# Tuning a minibinder against a TetR family regulator

The target is a TetR family transcriptional regulator from Crocosphaera watsonii, possibly a single domain of it: MPKPNKRPEIIIACQELLQKEGYQSLNMLAVAEKCEIAVSGLYYHFKNKDDLIKETIISYKNTFQSILTEIEREKDARKCLERLIDVYYLVLEPNNNKVCICVSLMNEFNTLPRPIIEELKSFCDLQVEWIVKVFQKTNPISQSEAAMLVAAFQNFMATARLRENAKYFKV

The starting binder has 79 residues: MEEEEEVDPEKVAEYILTILKIFGLDPDEIKVALKQALNNSNFVRALKFQGFSDSIIQQFLDALRKILKELEEEEDEDD

Predicted structure:
């Protein structure tokens, strides 16, 4: 007896909760309530909270990589950076209260289990590798310099959200 | 085999200024962004997460402070 596959819906709910409220606020009951399913239905798909979070980071990373692959066809490094910034805005777009999963999880870094930290590092490495590739088109930078930029992007996007709110008040 | 790469924090700081301008921030917004980043412990945590030493982090923060000071001096001159 196959039921509708709720796994993608559960991952989206987990992603939204992580982006808005962070790791500590997330629990299996909260995810199940957001999906309108019994907690037992959630455990059918995921062994525990950390398994769900790990798979959510993987799903988020795959979506991000898909978008970056589309951007790679752009020859001009400046235009690639403009589109990368647009990609970070697209991650935030429907709810306005979201931050990158990297930012949300790094705020609670000291409490994260190692498997989640490793998946988060893998996602950061993807961003680093892409930025190095983009800068090869103009002024090459090192892996370390790209990593420094990734950390900066993650933190300056919170400021960009403040700028967006200020524009609303002026219009 | 990949050798240990050098990082030039001043170069990265200048790229950040350029990127903020591409993002459409005016000088006042850039100053706010820099002040917030320089006072945000999560920024230092993100840099440590990427593996940077305290010394390199300090050099990078100092480069950002230099940019902020230059922006503040330009506004004072115009006023």

The site is mostly helical. The target offers a nonpolar surface around Met148, Leu149, Ala152 and Phe156, along with polar groups such as Glu145, Asn155 and Arg161. All structures and binding effects here are computed predictions, and none has been measured.

Each step mutates the template, meaning the best binder so far.

## Step 1: valine in place of Ile19

Q: What does this mutation do to affinity?

A: It is predicted to leave it alone. On binder helix 2, valine loses target Leu149 but still meets Ile85 and Phe153, which apparently suffices. A tie leaves the template unchanged.

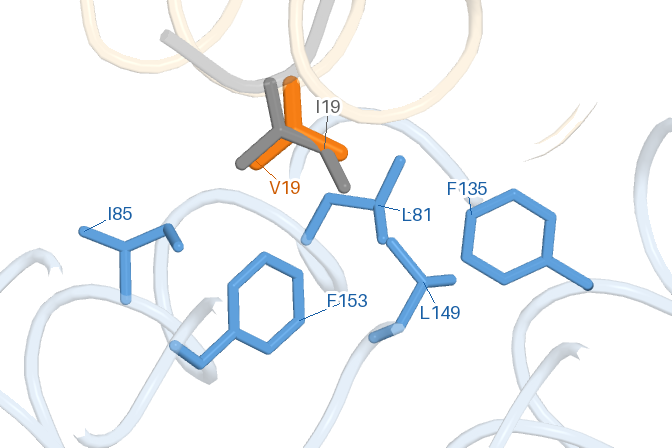
Valine (orange) in place of Ile19 (gray), with target residues in blue, including Ile85, Leu149 and Phe153. In every panel, a dashed line is a polar contact in that particular model; a bond that most other predictions lack is treated as absent in the text.

## Step 2: glycine in place of Glu6, arginine of Val12, leucine of Phe43, methionine of Leu47

Q: Would this variant be a stronger or a weaker candidate?

A: Far weaker, by prediction, and it is dropped. The binder cannot be placed reliably, so its new contacts are unknown. Val12, Phe43 and Leu47 normally cover the target's nonpolar surface, where arginine might fit poorly, but no single mutation can be blamed.

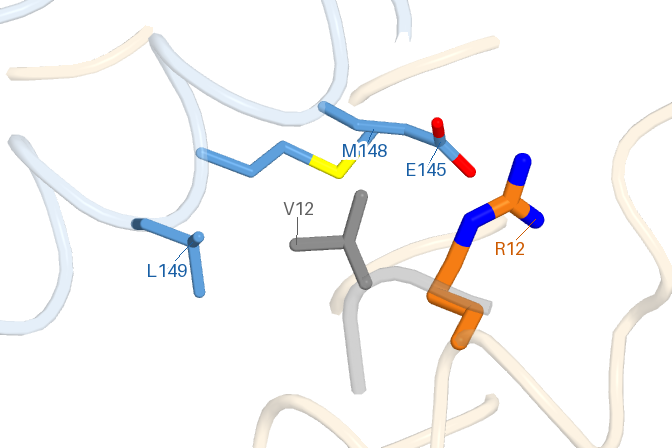
Arginine in place of Val12, with target Glu145, Met148 and Leu149.

## Step 3: glutamine in place of Glu6

Q: Does this mutation damage the interface?

A: No, binding likely holds. This helix 1 position hydrogen-bonds to target Ser142 through its backbone, which glutamine does too. The template keeps Glu6.

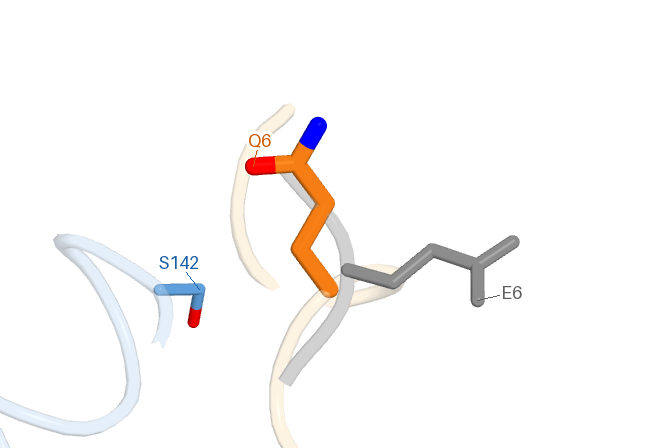
Glutamine in place of Glu6, with target Ser142.

## Step 4: glutamine in place of Glu5

Q: What is this mutation likely to do to binding?

A: Likely nothing. Glu5, on helix 1, has no lasting partner, and glutamine only grazes target Ser144. The template stands.

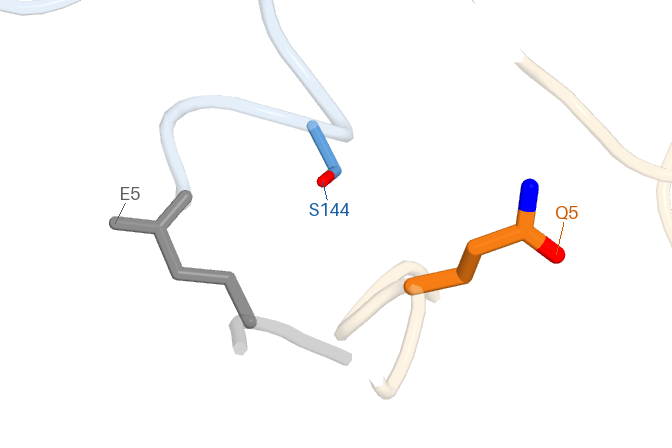
Glutamine in place of Glu5 near target Ser144, with the old binder overlaid on the new pose.

## Step 5: alanine in place of Leu20

Q: How does affinity respond?

A: Predicted affinity stays level. Helix 2 gives up the leucine's contact with target Phe156, perhaps affordably because other binder residues also cover that ring. Leu20 stays.

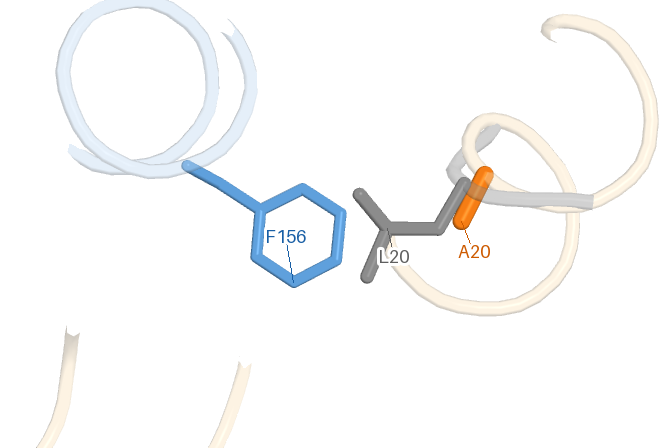
Alanine in place of Leu20, with target Phe156.

## Step 6: serine in place of Ala46

Q: Is this a stronger or a weaker candidate?

A: Stronger, the prediction suggests, and it becomes the template. On helix 4, serine keeps alanine's contact with target Ala151 and adds a hydrogen bond to Asn155. Binder Arg45 also reaches target Asn107. The hydroxyl plausibly helps by finding a polar partner while adding little bulk.

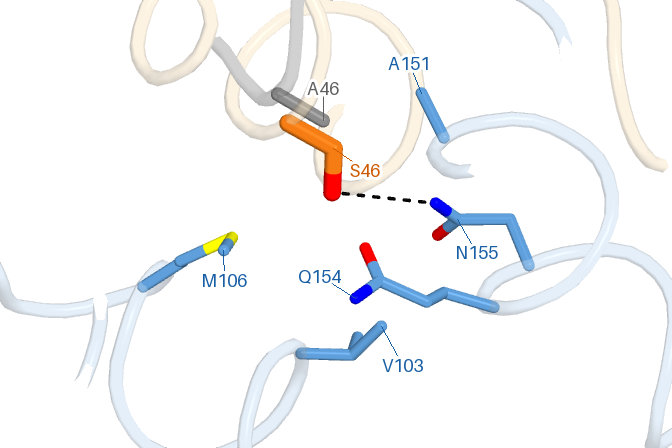
Serine in place of Ala46, with target residues including Ala151 and Asn155.

## Step 7: leucine in place of Val12

Q: Does this mutation harm the interface?

A: Yes, binding likely suffers badly, so Val12 stays. Both side chains meet target Glu145, Met148 and Leu149, but along helix 2, Lys11 loses its packing against target Glu145, and Ile19 against target Ile85. The larger residue may wedge the helix away.

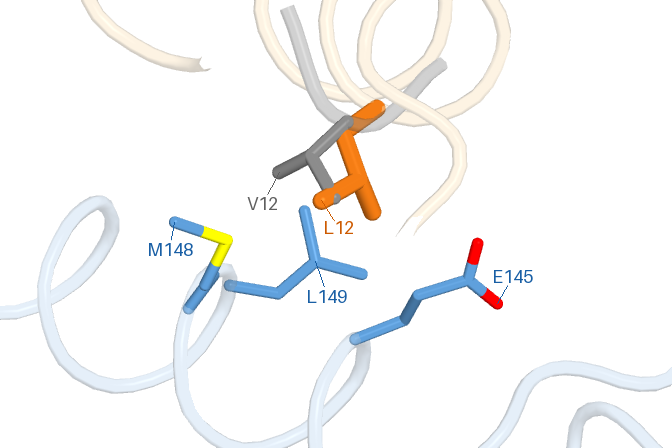
Leucine in place of Val12, with target Glu145, Met148 and Leu149.

## Step 8: glutamate in place of Phe23, aspartate of Val32, phenylalanine of Gln50, glutamate of Ser55

Q: What are these mutations likely to do to binding?

A: Likely enhance it, and all four enter the template. Glu23 retains target Ile85 and forms a salt bridge with Arg161, although it sits near the similarly charged Asp86. On helix 4, Gln50 meets only target Ala147, whereas Phe50 also reaches Met106, Cys124, Val150 and Ala151. Binder Asp32 and Glu55 make no lasting contact. The salt bridge and the ring's nonpolar surroundings are both plausible causes, but this step cannot separate them.

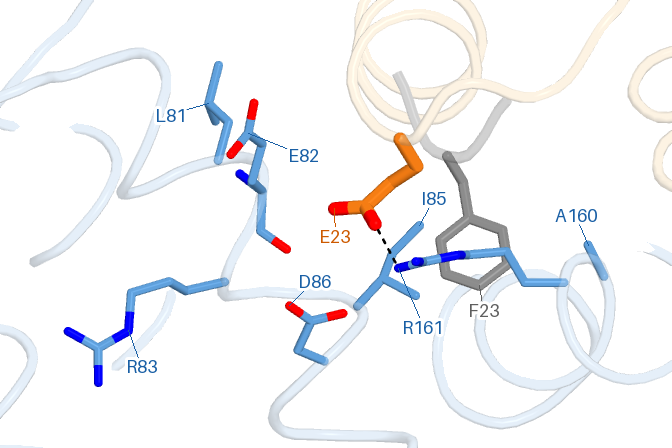
Glutamate in place of Phe23, with target residues including Ile85, Asp86 and Arg161.

## Step 9: serine in place of Asn42

Q: What does this mutation do to affinity?

A: Little, by prediction. On helix 4, Asn42 touches target Val103 and hydrogen-bonds to Asn107, while serine only brushes them. A new hydrogen bond from binder Arg45 to target Asn107 may compensate. The template keeps Asn42.

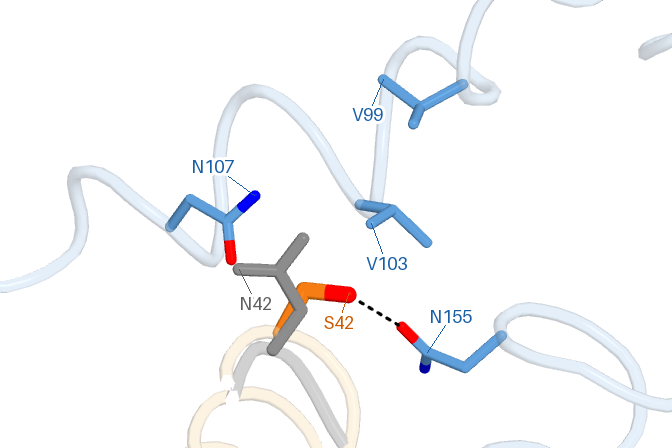
Serine in place of Asn42, with target Val99, Val103, Asn107 and Asn155.

## Step 10: leucine in place of Ala33

Q: Would this variant bind more strongly or more weakly?

A: More weakly, as modelled, so it is dropped. From helix 3, leucine rests against target Phe156 and Ala160, which alanine hardly reaches. However, binder Ile19 and Leu20 lose target Met157, and binder Pro9 loses target Met148. The added bulk may unseat helix 2.

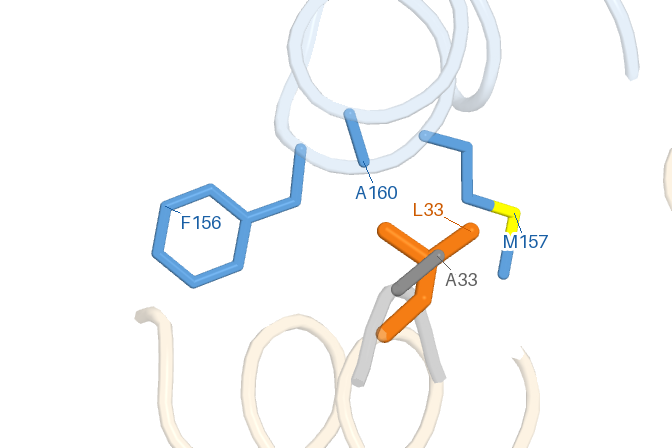
Leucine in place of Ala33, with target Phe156, Met157 and Ala160.

## Step 11: arginine in place of Asp8, tyrosine of Lys11, leucine of Phe52, tryptophan of Phe60

Q: Do these mutations damage the interface?

A: Yes, predicted binding falls sharply, and none is kept. Tyr11 loses the salt bridge to target Glu145, though Arg8 forms its own. In a binder loop, Leu52 keeps target Ser144 but loses Ala147 and Met148. Trp60 still meets target Met148. Lost nonpolar cover may matter, but the effects are entangled.

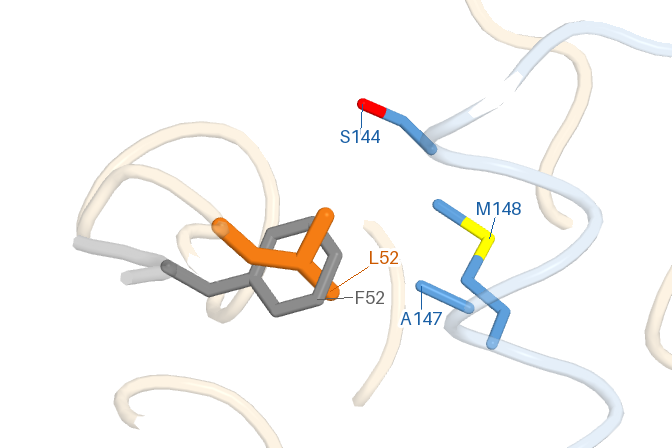
Leucine in place of Phe52, with target Ser144, Ala147 and Met148.

## Step 12: asparagine in place of Glu3

Q: What is the likely effect on binding?

A: Likely none. Neither residue engages the target steadily from this spot on helix 1. The template keeps Glu3.

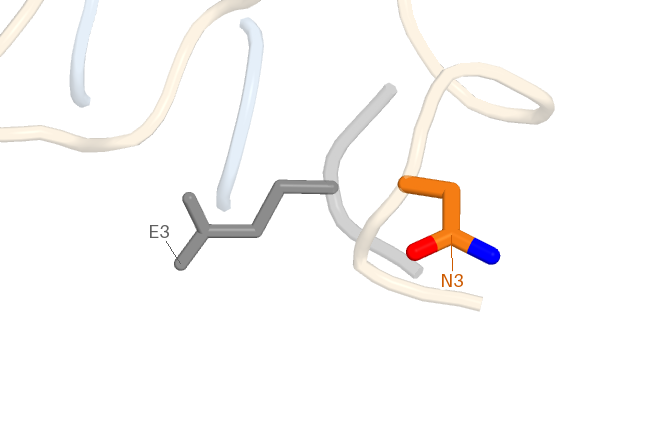
Asparagine in place of Glu3, with the old binder overlaid on the new pose and no target residue near enough to draw.

## Step 13: glutamine in place of Lys11

Q: What happens to affinity?

A: It is predicted to drop, so Lys11 stays. The lysine lies against target Glu145 and pairs with its charge, while neutral glutamine finds no stable partner. This suggests that the salt bridge contributes.

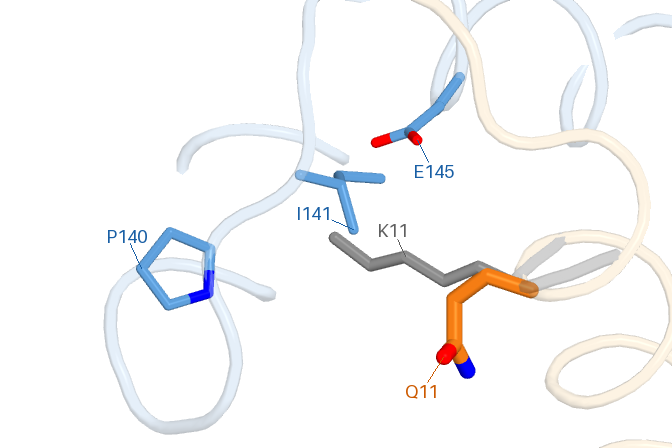
Glutamine in place of Lys11, with target Pro140, Ile141 and Glu145.

## Step 14: asparagine in place of Glu3, valine of Ile16, phenylalanine of Ile22, glutamine of Leu47

Q: Is this variant a stronger or a weaker candidate?

A: Weaker, by prediction, and the template stands. Val16 keeps target Phe156 but loses Leu149, Ala152 and Met157. Phe22 trades target Leu81 and Glu82 for Arg78. Gln47 hydrogen-bonds to the backbone of target Met148 but loses Ala151, and binder Asn3 remains unengaged. Thinner nonpolar packing is a plausible shared cause.

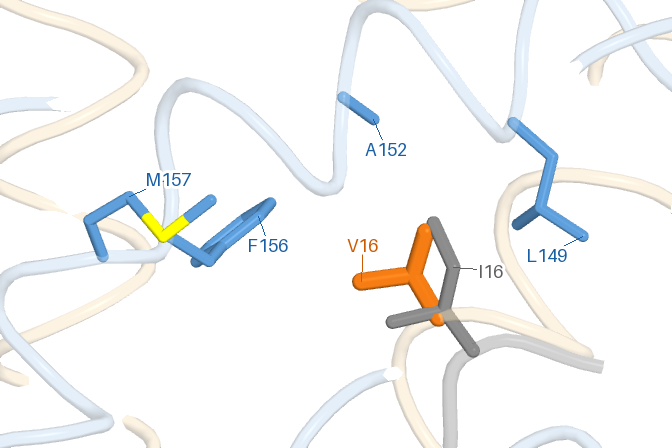
Valine in place of Ile16, with target Leu149, Ala152, Phe156 and Met157.

## Step 15: alanine in place of Val12, isoleucine of Tyr15, lysine of Glu23, leucine of Ala37

Q: Does this set harm the interface?

A: No, binding likely holds, and the template is unchanged. Ala12 retains only target Met148, and Ile15 trades target Ile141 for Leu149. Lys23 forms a salt bridge with target Asp86 instead of Arg161, while Leu37 adds target Ala152 and Asn155. Gains and losses may cancel.

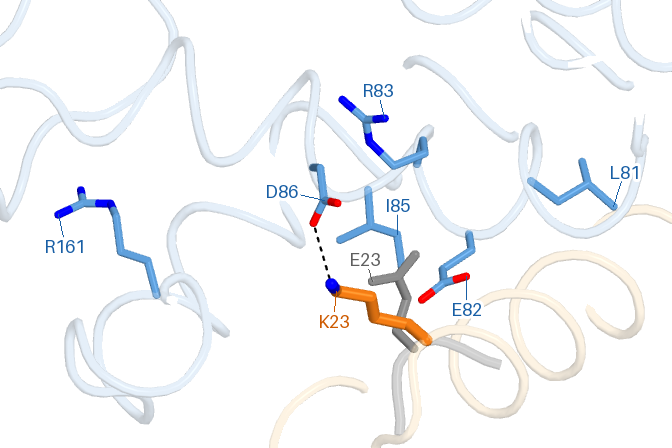
Lysine in place of Glu23, with target residues including Glu82, Asp86 and Arg161.

## Step 16: tyrosine in place of Leu47

Q: What is this mutation likely to do to binding?

A: Likely diminish it greatly, so Leu47 stays on helix 4. Tyrosine keeps target Met148 and Ala151 and adds hydrogen bonds to the target backbone. Yet binder Pro9 loses target Met148, and binder Ile16 and Ile19 lose target Met157. The ring may be too large to let helix 2 settle.

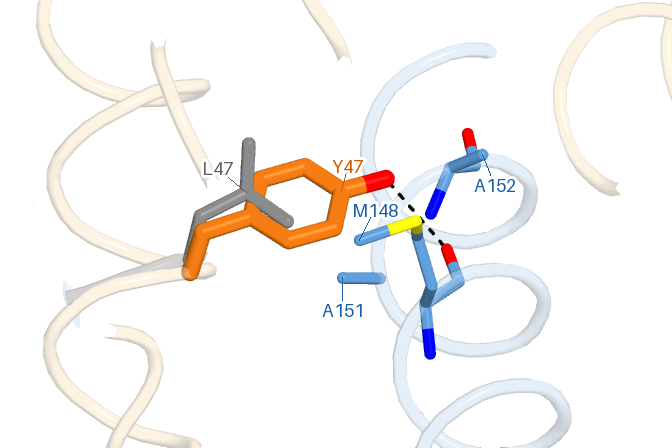
Tyrosine in place of Leu47, with target Met148, Ala151 and Ala152.

## Step 17: tyrosine in place of Glu23

Q: What does this mutation do to affinity?

A: It lowers predicted affinity, so Glu23 stays. Tyrosine keeps target Ile85 and hydrogen-bonds to Asp86, but the salt bridge to Arg161 disappears. Binder Ile16 and Ile19 also lose target Met157. Position 23 may prefer a charged residue, which would fit the lysine variant too.

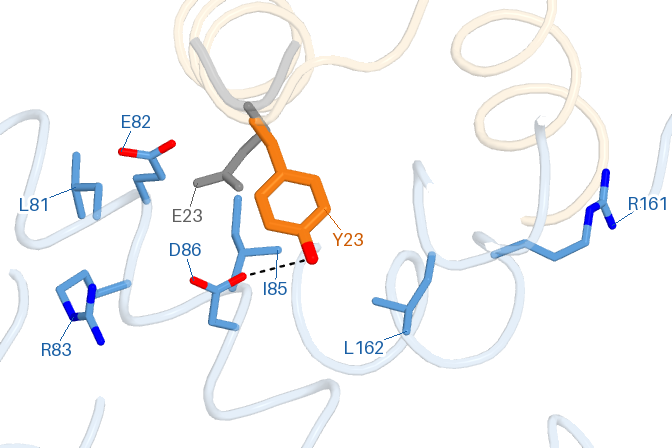
Tyrosine in place of Glu23, with target residues including Ile85, Asp86 and Arg161.

## What this target wants from a binder

The best design is the template from step 8, with Glu23, Asp32, Ser46, Phe50 and Glu55. Its interface is modelled with confidence, and it is predicted to bind better than the start.

Final sequence: MEEEEEVDPEKVAEYILTILKIEGLDPDEIKDALKQALNNSNFVRSLKFFGFSDEIIQQFLDALRKILKELEEEEDEDD

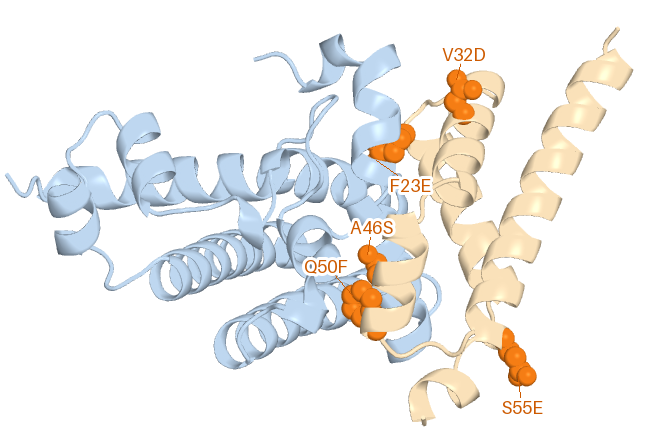
The final complex, with the target pale blue, the binder pale orange and side chains that differ from the start as orange spheres.

The predictions favor a closely fitted nonpolar face. Binder Val12, Ile16 and Ile19 on helix 2, Phe43, Leu47 and Phe50 on helix 4, and Phe52 in the following loop cover the target from Ala147 to Met157. Among polar contacts, they favor lysine at 11 for target Glu145 and a small hydroxyl side chain at 46 for target Asn155. Position 23 seems to suit a charge, with glutamate pairing with target Arg161.

Binder positions 3, 5, 6, 19, 20 and 42 tolerate the single mutations tried. The predictions argue against removing the charge at 11 or 23 and against extra bulk at 12, 33 or 47, where larger side chains keep or gain local contacts while others are lost elsewhere.